# Side-chain swaps in a nanobody against a DUF59 protein

Our target was a bacterial protein containing a DUF59 domain, and our binder was a 123-residue nanobody.

Target sequence: MRDYNPLSILREPEHPKPDTPLEPPRAVQPVATTPATSPEASSSANSTLPKDFPPLDPAPGSVEERVAAAIKECYDPEIPVNIYELGLIYAIEVNADEHAMITMTLTAPNCPAAQSLPLEVQRRVEAVEGVNTAEVDITFFPQWTPDKMSDAAKLQLNIL

Starting nanobody: QVQLQESGGGLVQAGGSLRLTCALSERLSDNYSLGWFRQPPGKEREFVASLKGRGDIIHYTDSVKGRFTISRDNAENTLYLQMNSLKTEDTAVYYCAAYRKIGHPGRYRFMYWGQGTQVTVSS

Predicted starting complex, target first:
């Protein structure tokens, strides 16, 4: 079985095999075809999650902020960036019963971390003060693409 | 332990239609999502379509919207993918999958895959 590591193509600028992600909306793969705007307003990353998921913006001091902090401790085994900065988290919701629902994705549907990362997220989120129970809902829509990474993550991986 | 088996693939000319079928070995609760994925030659496996619950929430990747329809038959424990107006870029091995929320009591596995069925669209 071939191991999938989407960041290997990103860490190797102009990797010879342009991995067309499942839904390349243009400009995702090392974008030789990007209109030549070199730092395109670089902070547009929040707008890459369309209408299904509002941007993540936990209020300071909130339980949701503590949950986000806990998720930042989780890493894909192959990628040296936490999964929150990698853009794998689509929603964080904590209700009045202190039940947290995390909606997240994987870098690919058959990612080797498919069973382990969501379990780790669930466990860490359940340990947060103000959370009694946690669920992780895995989705593959919208499909993750490298442009969902934060600008900080893109800089850390040398792909801006 | 749920098993999934795809069928209905084959060779078809561009513009044609195929219907893929995924037989599930048991009925799954509404906590599961059911989906179709595909792996084009030399590419990574990609999302095609999914449905949750009793079919109330359905998503499609943009490249197949309006051409593909996902549906299920609960009486037969069967998931379908109707593929119309097929294009050569739809050529792939198609997989069905079942995956559920984590944190609910129940089964040990959270994701199940079928073995895949080949769809080849010739020009």
């Amino acid at each position: 079985m071939r191991d999938y590591n989407p960041l290997s193509i990103l860490r190797e600028p102009e990797h010879p095999k342009p991995d067309t992600p499942l839904e390349p909306p243009r400009a995702v793969q090392p974008v030789a075809t990007t209109p030549a705007t070199s730092p395109e307003a670089s902070s547009s990353a929040n707008s890459t999650l369309p209408k299904d998921f509002p941007p993540l913006d936990p209020a300071p001091g909130s339980v949701e902020e503590r949950v986000a902090a806990a998720i930042k401790e989780c890493y894909d085994p192959e990628i040296p960036v936490n999964i929150y900065e990698l853009g794998l988290i689509y929603a964080i919701e904590v209700n009045a019963d202190e039940h947290a629902m995390i909606t997240m994705t994987l870098t690919a549907p058959n990612c080797p971390a498919a069973q382990s990362l969501p379990l780790e997220v669930q466990r860490r989120v359940e340990a947060v003060e103000g959370v009694n129970t946690a669920e992780v809902d895995i989705t593959f829509f919208p499909q993750w693409t490298p442009d969902k990474m934060s600008d900080a993550a893109k800089l850390q991986l040398n792909i801006l | 332990q749920v098993q999934l088996q795809e069928s209905g693939g084959g060779l078809v000319q561009a513009g044609g239609s195929l219907r893929l079928t995924c037989a599930l070995s048991e009925r799954l609760s509404d906590n599961y999502s059911l989906g179709w994925f595909r792996q084009p030659p030399g590419k990574e496996r990609e999302f095609v379509a999914s449905l949750k619950g009793r079919g109330d929430i359905i998503h499609y990747t943009d490249s197949v919207k309006g051409r593909f329809t996902i549906s299920r038959d609960n009486a037969e424990n069967t998931l379908y993918l109707q593929m119309n107006s097929l294009k050569t870029e739809d050529t792939a091995v198609y997989y069905c999958a079942a995956y559920r929320k984590i944190g609910h009591p129940g089964r040990y596995r959270f994701m199940y895959w079928g073995q895949g069925t080949q769809v080849t669209v010739s020009s």

The site spanned a helical stretch of the target around Q115, P118 and L119, a strand including E135 through I138, and loops bearing P109, N110, F140 and F141. Numbering runs sequentially along each chain rather than following an antibody scheme.

Every structure and outcome here was predicted by computer, and none was measured. Each candidate altered the nanobody and was compared with the baseline, the best design up to that point.

## I102→L

The I102→L candidate was predicted to be far less able to bind. In CDR3, isoleucine had rested against the target's P118, L119 and Q122, with a backbone hydrogen bond to V136. Leucine gave no reliable pose. The two are isomers, so the position of the branch may have mattered.

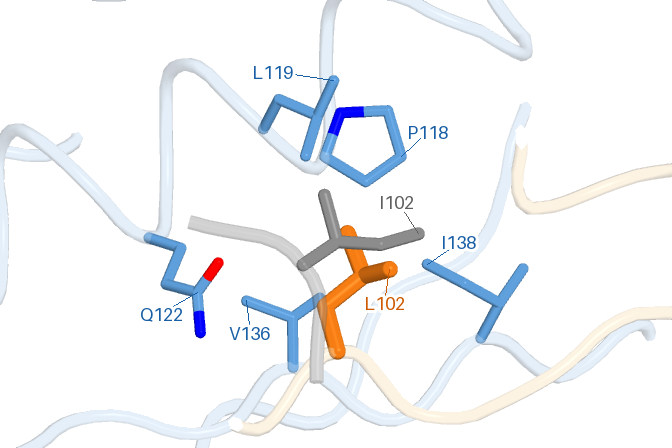
I102→L near the target's P118, L119 and V136, with the old side chain gray, the new one orange and target residues blue. These views use one predicted model apiece and draw its polar contacts as dashes; some don't hold up in repeat predictions, and the text doesn't count them.

## K101→A

The bottom line on K101→A was much poorer predicted binding. This CDR3 lysine had lain against the target's M101 and D137, and with alanine the complex could not be modeled convincingly. Perhaps a methyl group offered too little beside an acidic strand.

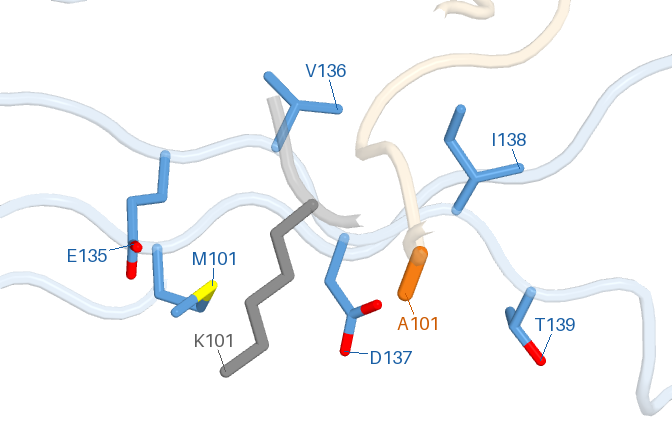
K101→A beside the target's M101, E135 and D137.

## H104→W

When H104→W was modeled, the complex was greatly destabilized. The CDR3 histidine had only grazed the target's E135, yet tryptophan left no dependable pose. Losing so faint a contact hardly explained that, though the larger ring may have been difficult to accommodate.

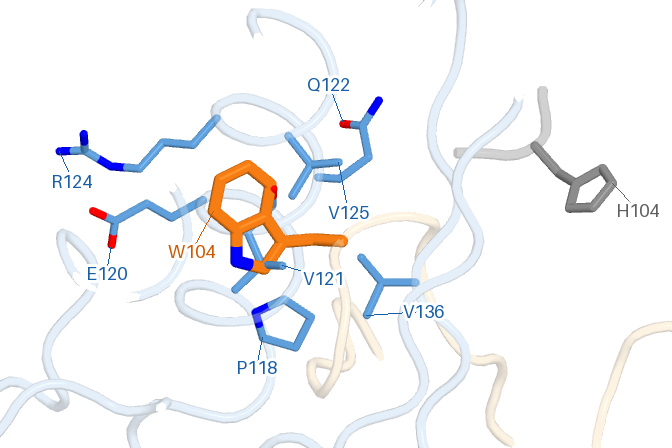
H104→W near the target's P118, Q122 and V125.

## I102→M and F110→M

Carrying I102→M and F110→M, both in CDR3, the nanobody was probably a much weaker binder than the baseline. Methionine 102 kept the backbone bond, but traded packing on the target's P118 for V136. Methionine 110 preserved phenylalanine's packing and backbone hydrogen bond with Q115, adding P118 and I138. The pose shifted, and the nanobody's K101 left the target's M101 for E135. Fresh contacts were thus no guarantee of a better prediction.

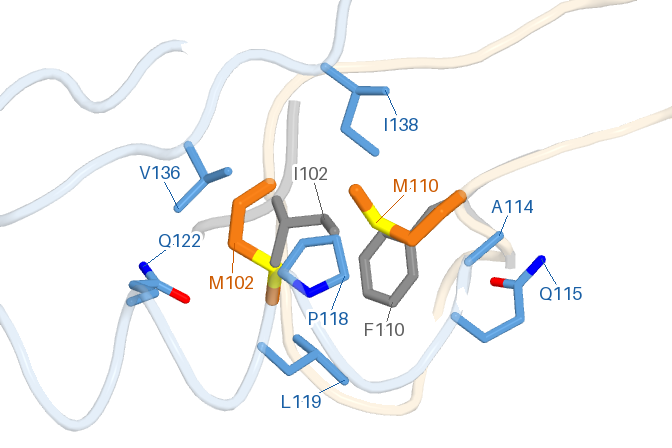
I102→M and F110→M among the target's Q115, P118, L119 and I138.

## Y99→L and R109→K

The candidate with Y99→L and R109→K was expected to bind far less well. Within CDR3, tyrosine had packed against the target's F140, while arginine had just brushed Q115. No trustworthy pose emerged. Losing the contact between aromatic rings was a plausible cause, but this pair could not separate the swaps.

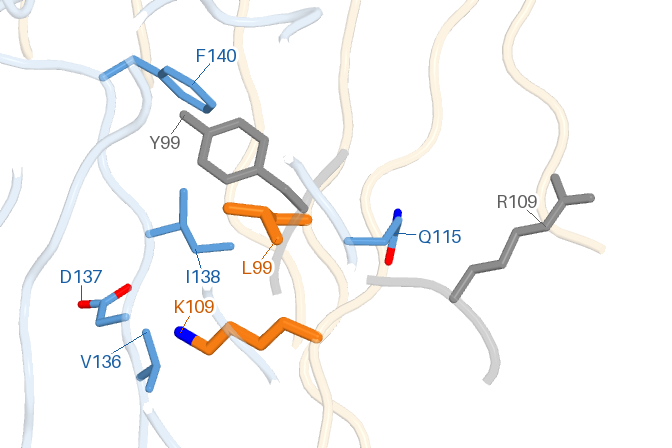
Y99→L and R109→K with the target's Q115, I138 and F140.

## F110→R

For F110→R, the forecast was sharply poorer binding. Phenylalanine had leaned on the target's Q115, and arginine left the placement uncertain. Arginine can make the same backbone hydrogen bond, so the likelier problem was a flexible, charged chain replacing a nonpolar ring.

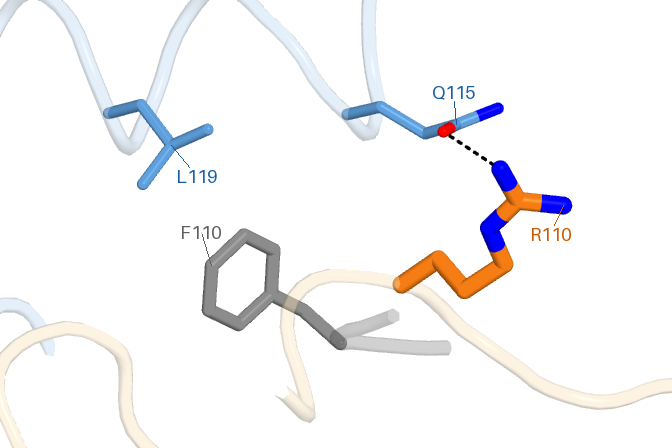
F110→R beside the target's Q115 and L119.

## K101→Y and R109→L

Modeling K101→Y with R109→L destabilized the complex. The nanobody took a different pose, with tyrosine on the target's P118, L119 and V136 instead of M101 and D137. Leucine went beyond arginine's light touch, packing on A114 and I138 and forming a backbone hydrogen bond to Q115. These greasier contacts apparently did not make up for the original arrangement.

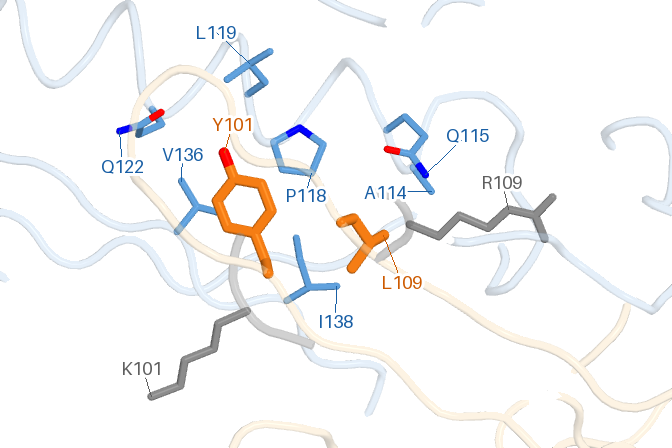
K101→Y and R109→L among the target's A114, Q115, P118 and L119.

## Y99→R and F110→I

With Y99→R and F110→I, the nanobody was probably far weaker than the baseline. The rings that had met the target's F140 and Q115 were both gone, and no credible pose remained. Either swap, or both, could have been responsible.

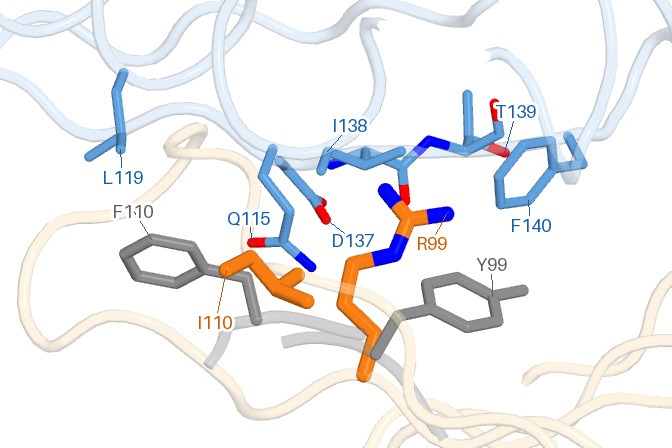
Y99→R and F110→I near the target's Q115, I138 and F140.

## Y99→L and F110→A

Y99→L together with F110→A was predicted to leave the nanobody much less able to bind. The same rings, on the target's F140 and Q115, gave way to smaller nonpolar groups, again without a convincing complex. Staying hydrophobic seemed insufficient for at least one of them.

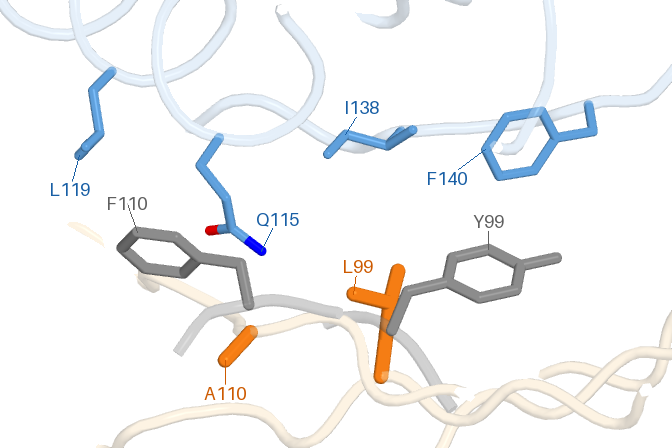
Y99→L and F110→A with the target's Q115, L119 and F140.

## I102→Y

The upshot of I102→Y was poorer predicted binding. Tyrosine retained the target's P118 and L119 and the backbone bond to V136, but lost Q122. As the pose shifted, the nanobody's R109 reached the target's T20, and its K101 left the target's M101. A long, flat ring presumably fitted less well than compact isoleucine.

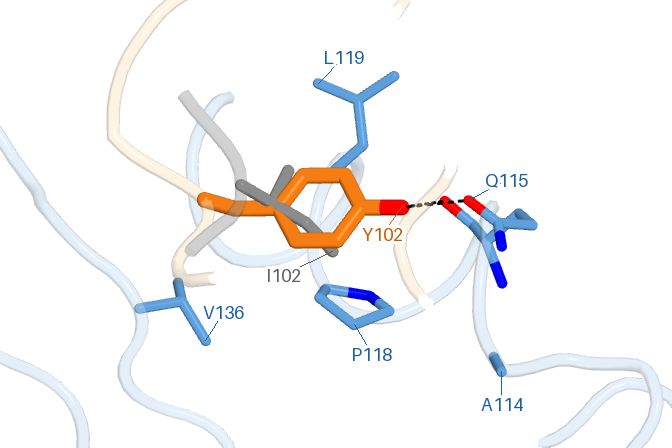
I102→Y against the target's P118, L119 and V136.

## Y99→W

When Y99→W was modeled, the complex was stabilized, and this candidate became the baseline. In a shifted pose, tryptophan kept tyrosine's packing on the target's F140, extended it to I138, and hydrogen-bonded to the I138 backbone. Its indole offers both a broad face and an NH donor, which likely suited nonpolar side chains beside an available backbone carbonyl.

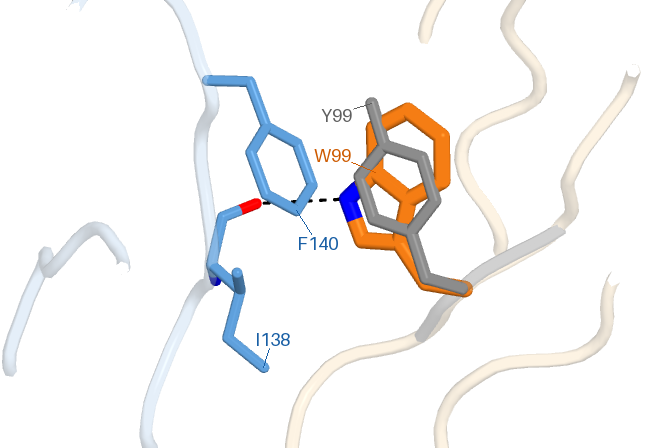
Y99→W beside the target's I138 and F140.

## K52→Y

Carrying K52→Y, the nanobody was probably weaker than the new baseline. This CDR2 lysine had formed a salt bridge with the target's D137, whereas tyrosine found no lasting partner. The pose shifted, and the framework's W113 lost the target's N110. The charge pair may have helped hold the nanobody in place.

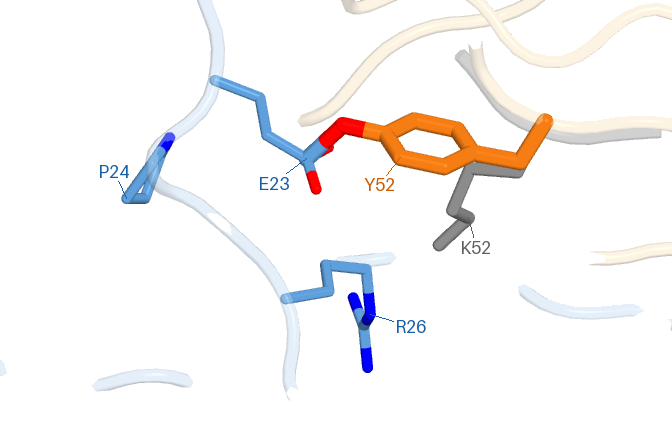
K52→Y with the target's E23, P24 and R26.

## W99→L

The W99→L candidate was expected to be far less able to bind. Leucine could supply neither tryptophan's hydrogen bond to the target's I138 nor its broad face against I138 and F140, and no reliable pose was found. Tested alone this time, leucine strengthened the case for an aromatic ring here.

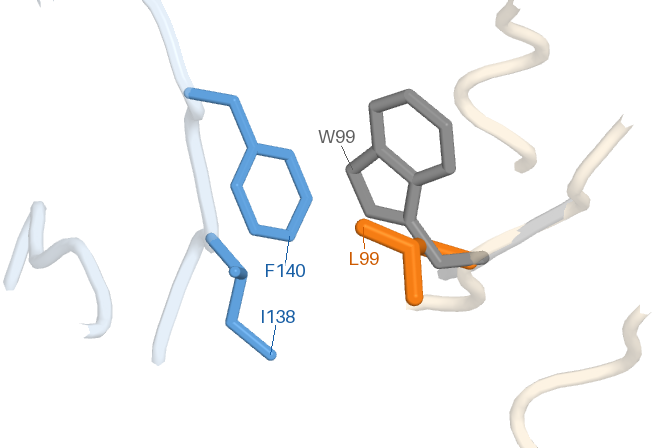
W99→L beside the target's I138 and F140.

## K101→W and R107→Y

K101→W with R107→Y came down to poorer predicted binding. In a different pose, tryptophan lay on the target's E135 rather than M101 and D137. Tyrosine reached N5 and L119, where the CDR3 arginine had made no sustained contact. Both candidates with a ring at 101 had now rearranged, although each carried a second swap.

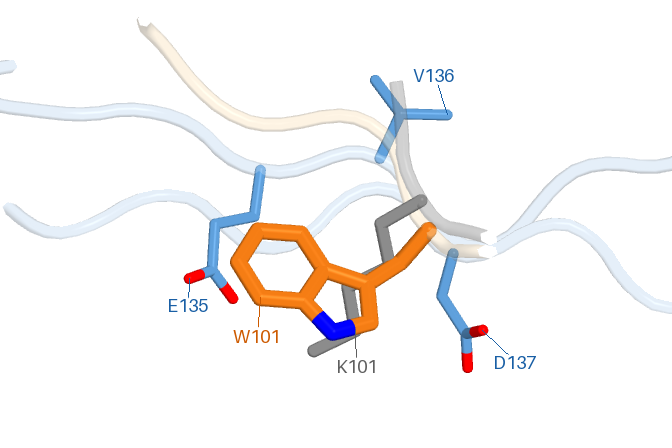
K101→W near the target's E135, V136 and D137.

## G103→L

In the model, G103→L left the complex about as stable as before. This CDR3 glycine had skimmed the target's Q122, A134 and E135. Leucine packed on E135, and the shifted pose let the nanobody's K101 form a salt bridge there. Those contacts brought no clear gain, so glycine stayed.

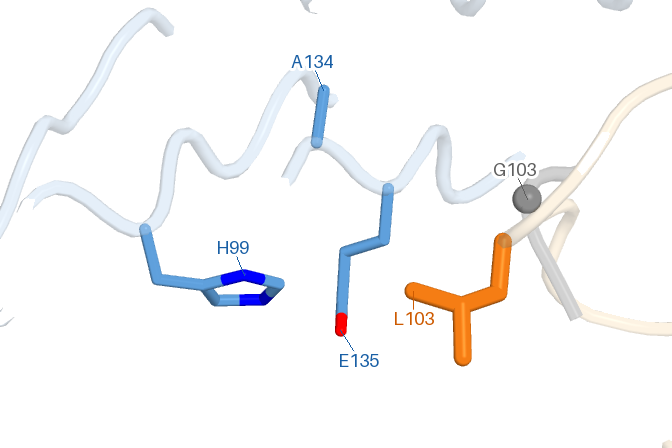
G103→L beside the target's A134 and E135.

## I102→G and G103→S

With I102→G and G103→S, the nanobody was probably weaker than the baseline. The pose changed. Glycine kept the backbone bond to the target's V136 but gave up isoleucine's packing on P118, L119, Q122 and V136, while serine only brushed L119 and Q122. The missing side chain was the likelier cause, though it was not isolated.

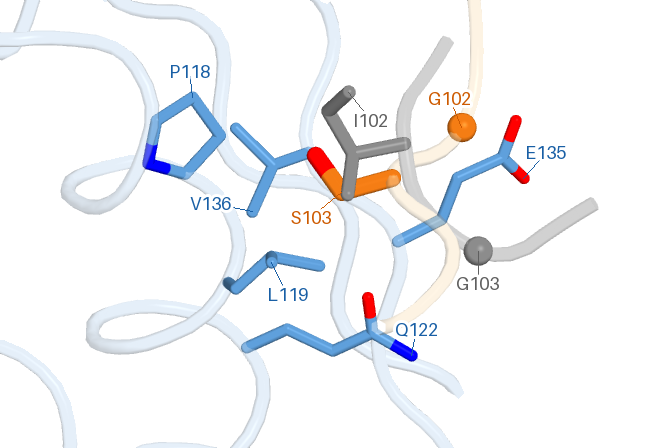
I102→G and G103→S near the target's P118, L119, Q122 and V136.

## I58→T and P105→G

I58→T in CDR2 and P105→G in CDR3 were predicted to leave the nanobody better able to bind, and both joined the baseline. Neither position held a persistent target contact before or after, but the pose shifted and the nanobody's I102 gained the target's I138. Glycine may have freed the loop to settle, yet neither swap could be credited alone.

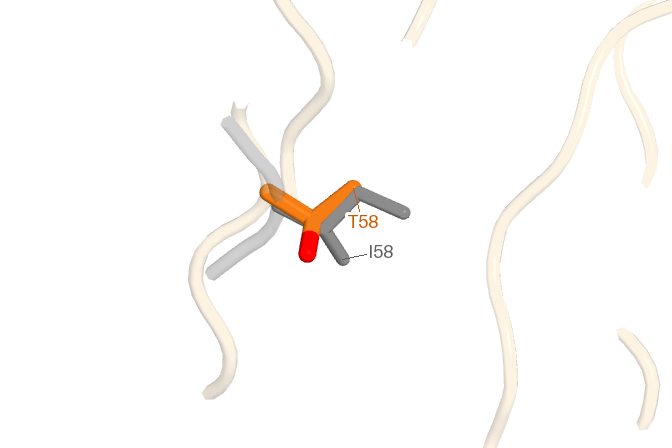
I58→T, with no target residue near enough to be drawn.

## K101→S

The verdict on K101→S was essentially unchanged predicted binding, so lysine stayed. Serine replaced packing on the target's D137 with packing and a hydrogen bond at E135, while the nanobody's I102 lost I138 in a shifted pose. Positive charge therefore seemed dispensable here. A polar group might explain why serine was tolerated and alanine was not, although their baselines differed.

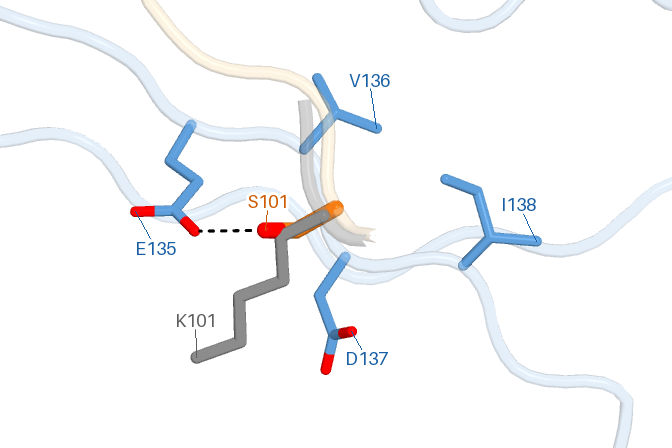
K101→S beside the target's E135 and D137.

## What the predictions favored

The best design carried I58→T, Y99→W and P105→G, and was predicted to bind better than the starting nanobody, with a confidently modeled interface.

Final nanobody: QVQLQESGGGLVQAGGSLRLTCALSERLSDNYSLGWFRQPPGKEREFVASLKGRGDITHYTDSVKGRFTISRDNAENTLYLQMNSLKTEDTAVYYCAAWRKIGHGGRYRFMYWGQGTQVTVSS

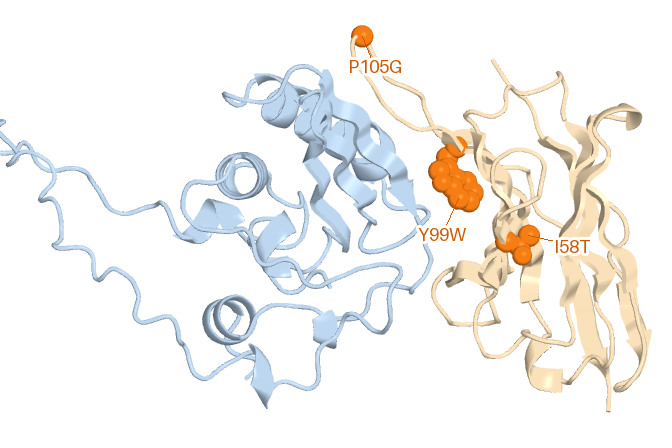
The whole final complex, with the target pale blue, the nanobody pale orange and side chains that differ from the start as orange spheres.

The predictions favored an aromatic residue at nanobody position 99, ideally tryptophan, covering the target's I138 and F140 and bonding to the I138 backbone. They preferred isoleucine at 102 against the target's P118, L119 and Q122, and phenylalanine at 110 against A114, Q115, P118 and I138. On the acidic strand, they favored lysine at 52 for the target's D137 and accepted lysine or serine at 101.

The nanobody's H104 ended up hydrogen-bonded to the target's E126. Its untested F37, R45, F47, H59, M111 and W113 covered the target loops at P109, N110, F140 and F141, while threonine 58 and glycine 105 were favored as a pair without direct contact.

The modeled outcomes argued against leucine at 99, alanine at 101, leucine or tyrosine at 102, tryptophan at 104, arginine at 110 and tyrosine at 52. Overall, they favored closely matched side-chain shapes and a few well-placed polar groups over simply adding bulk.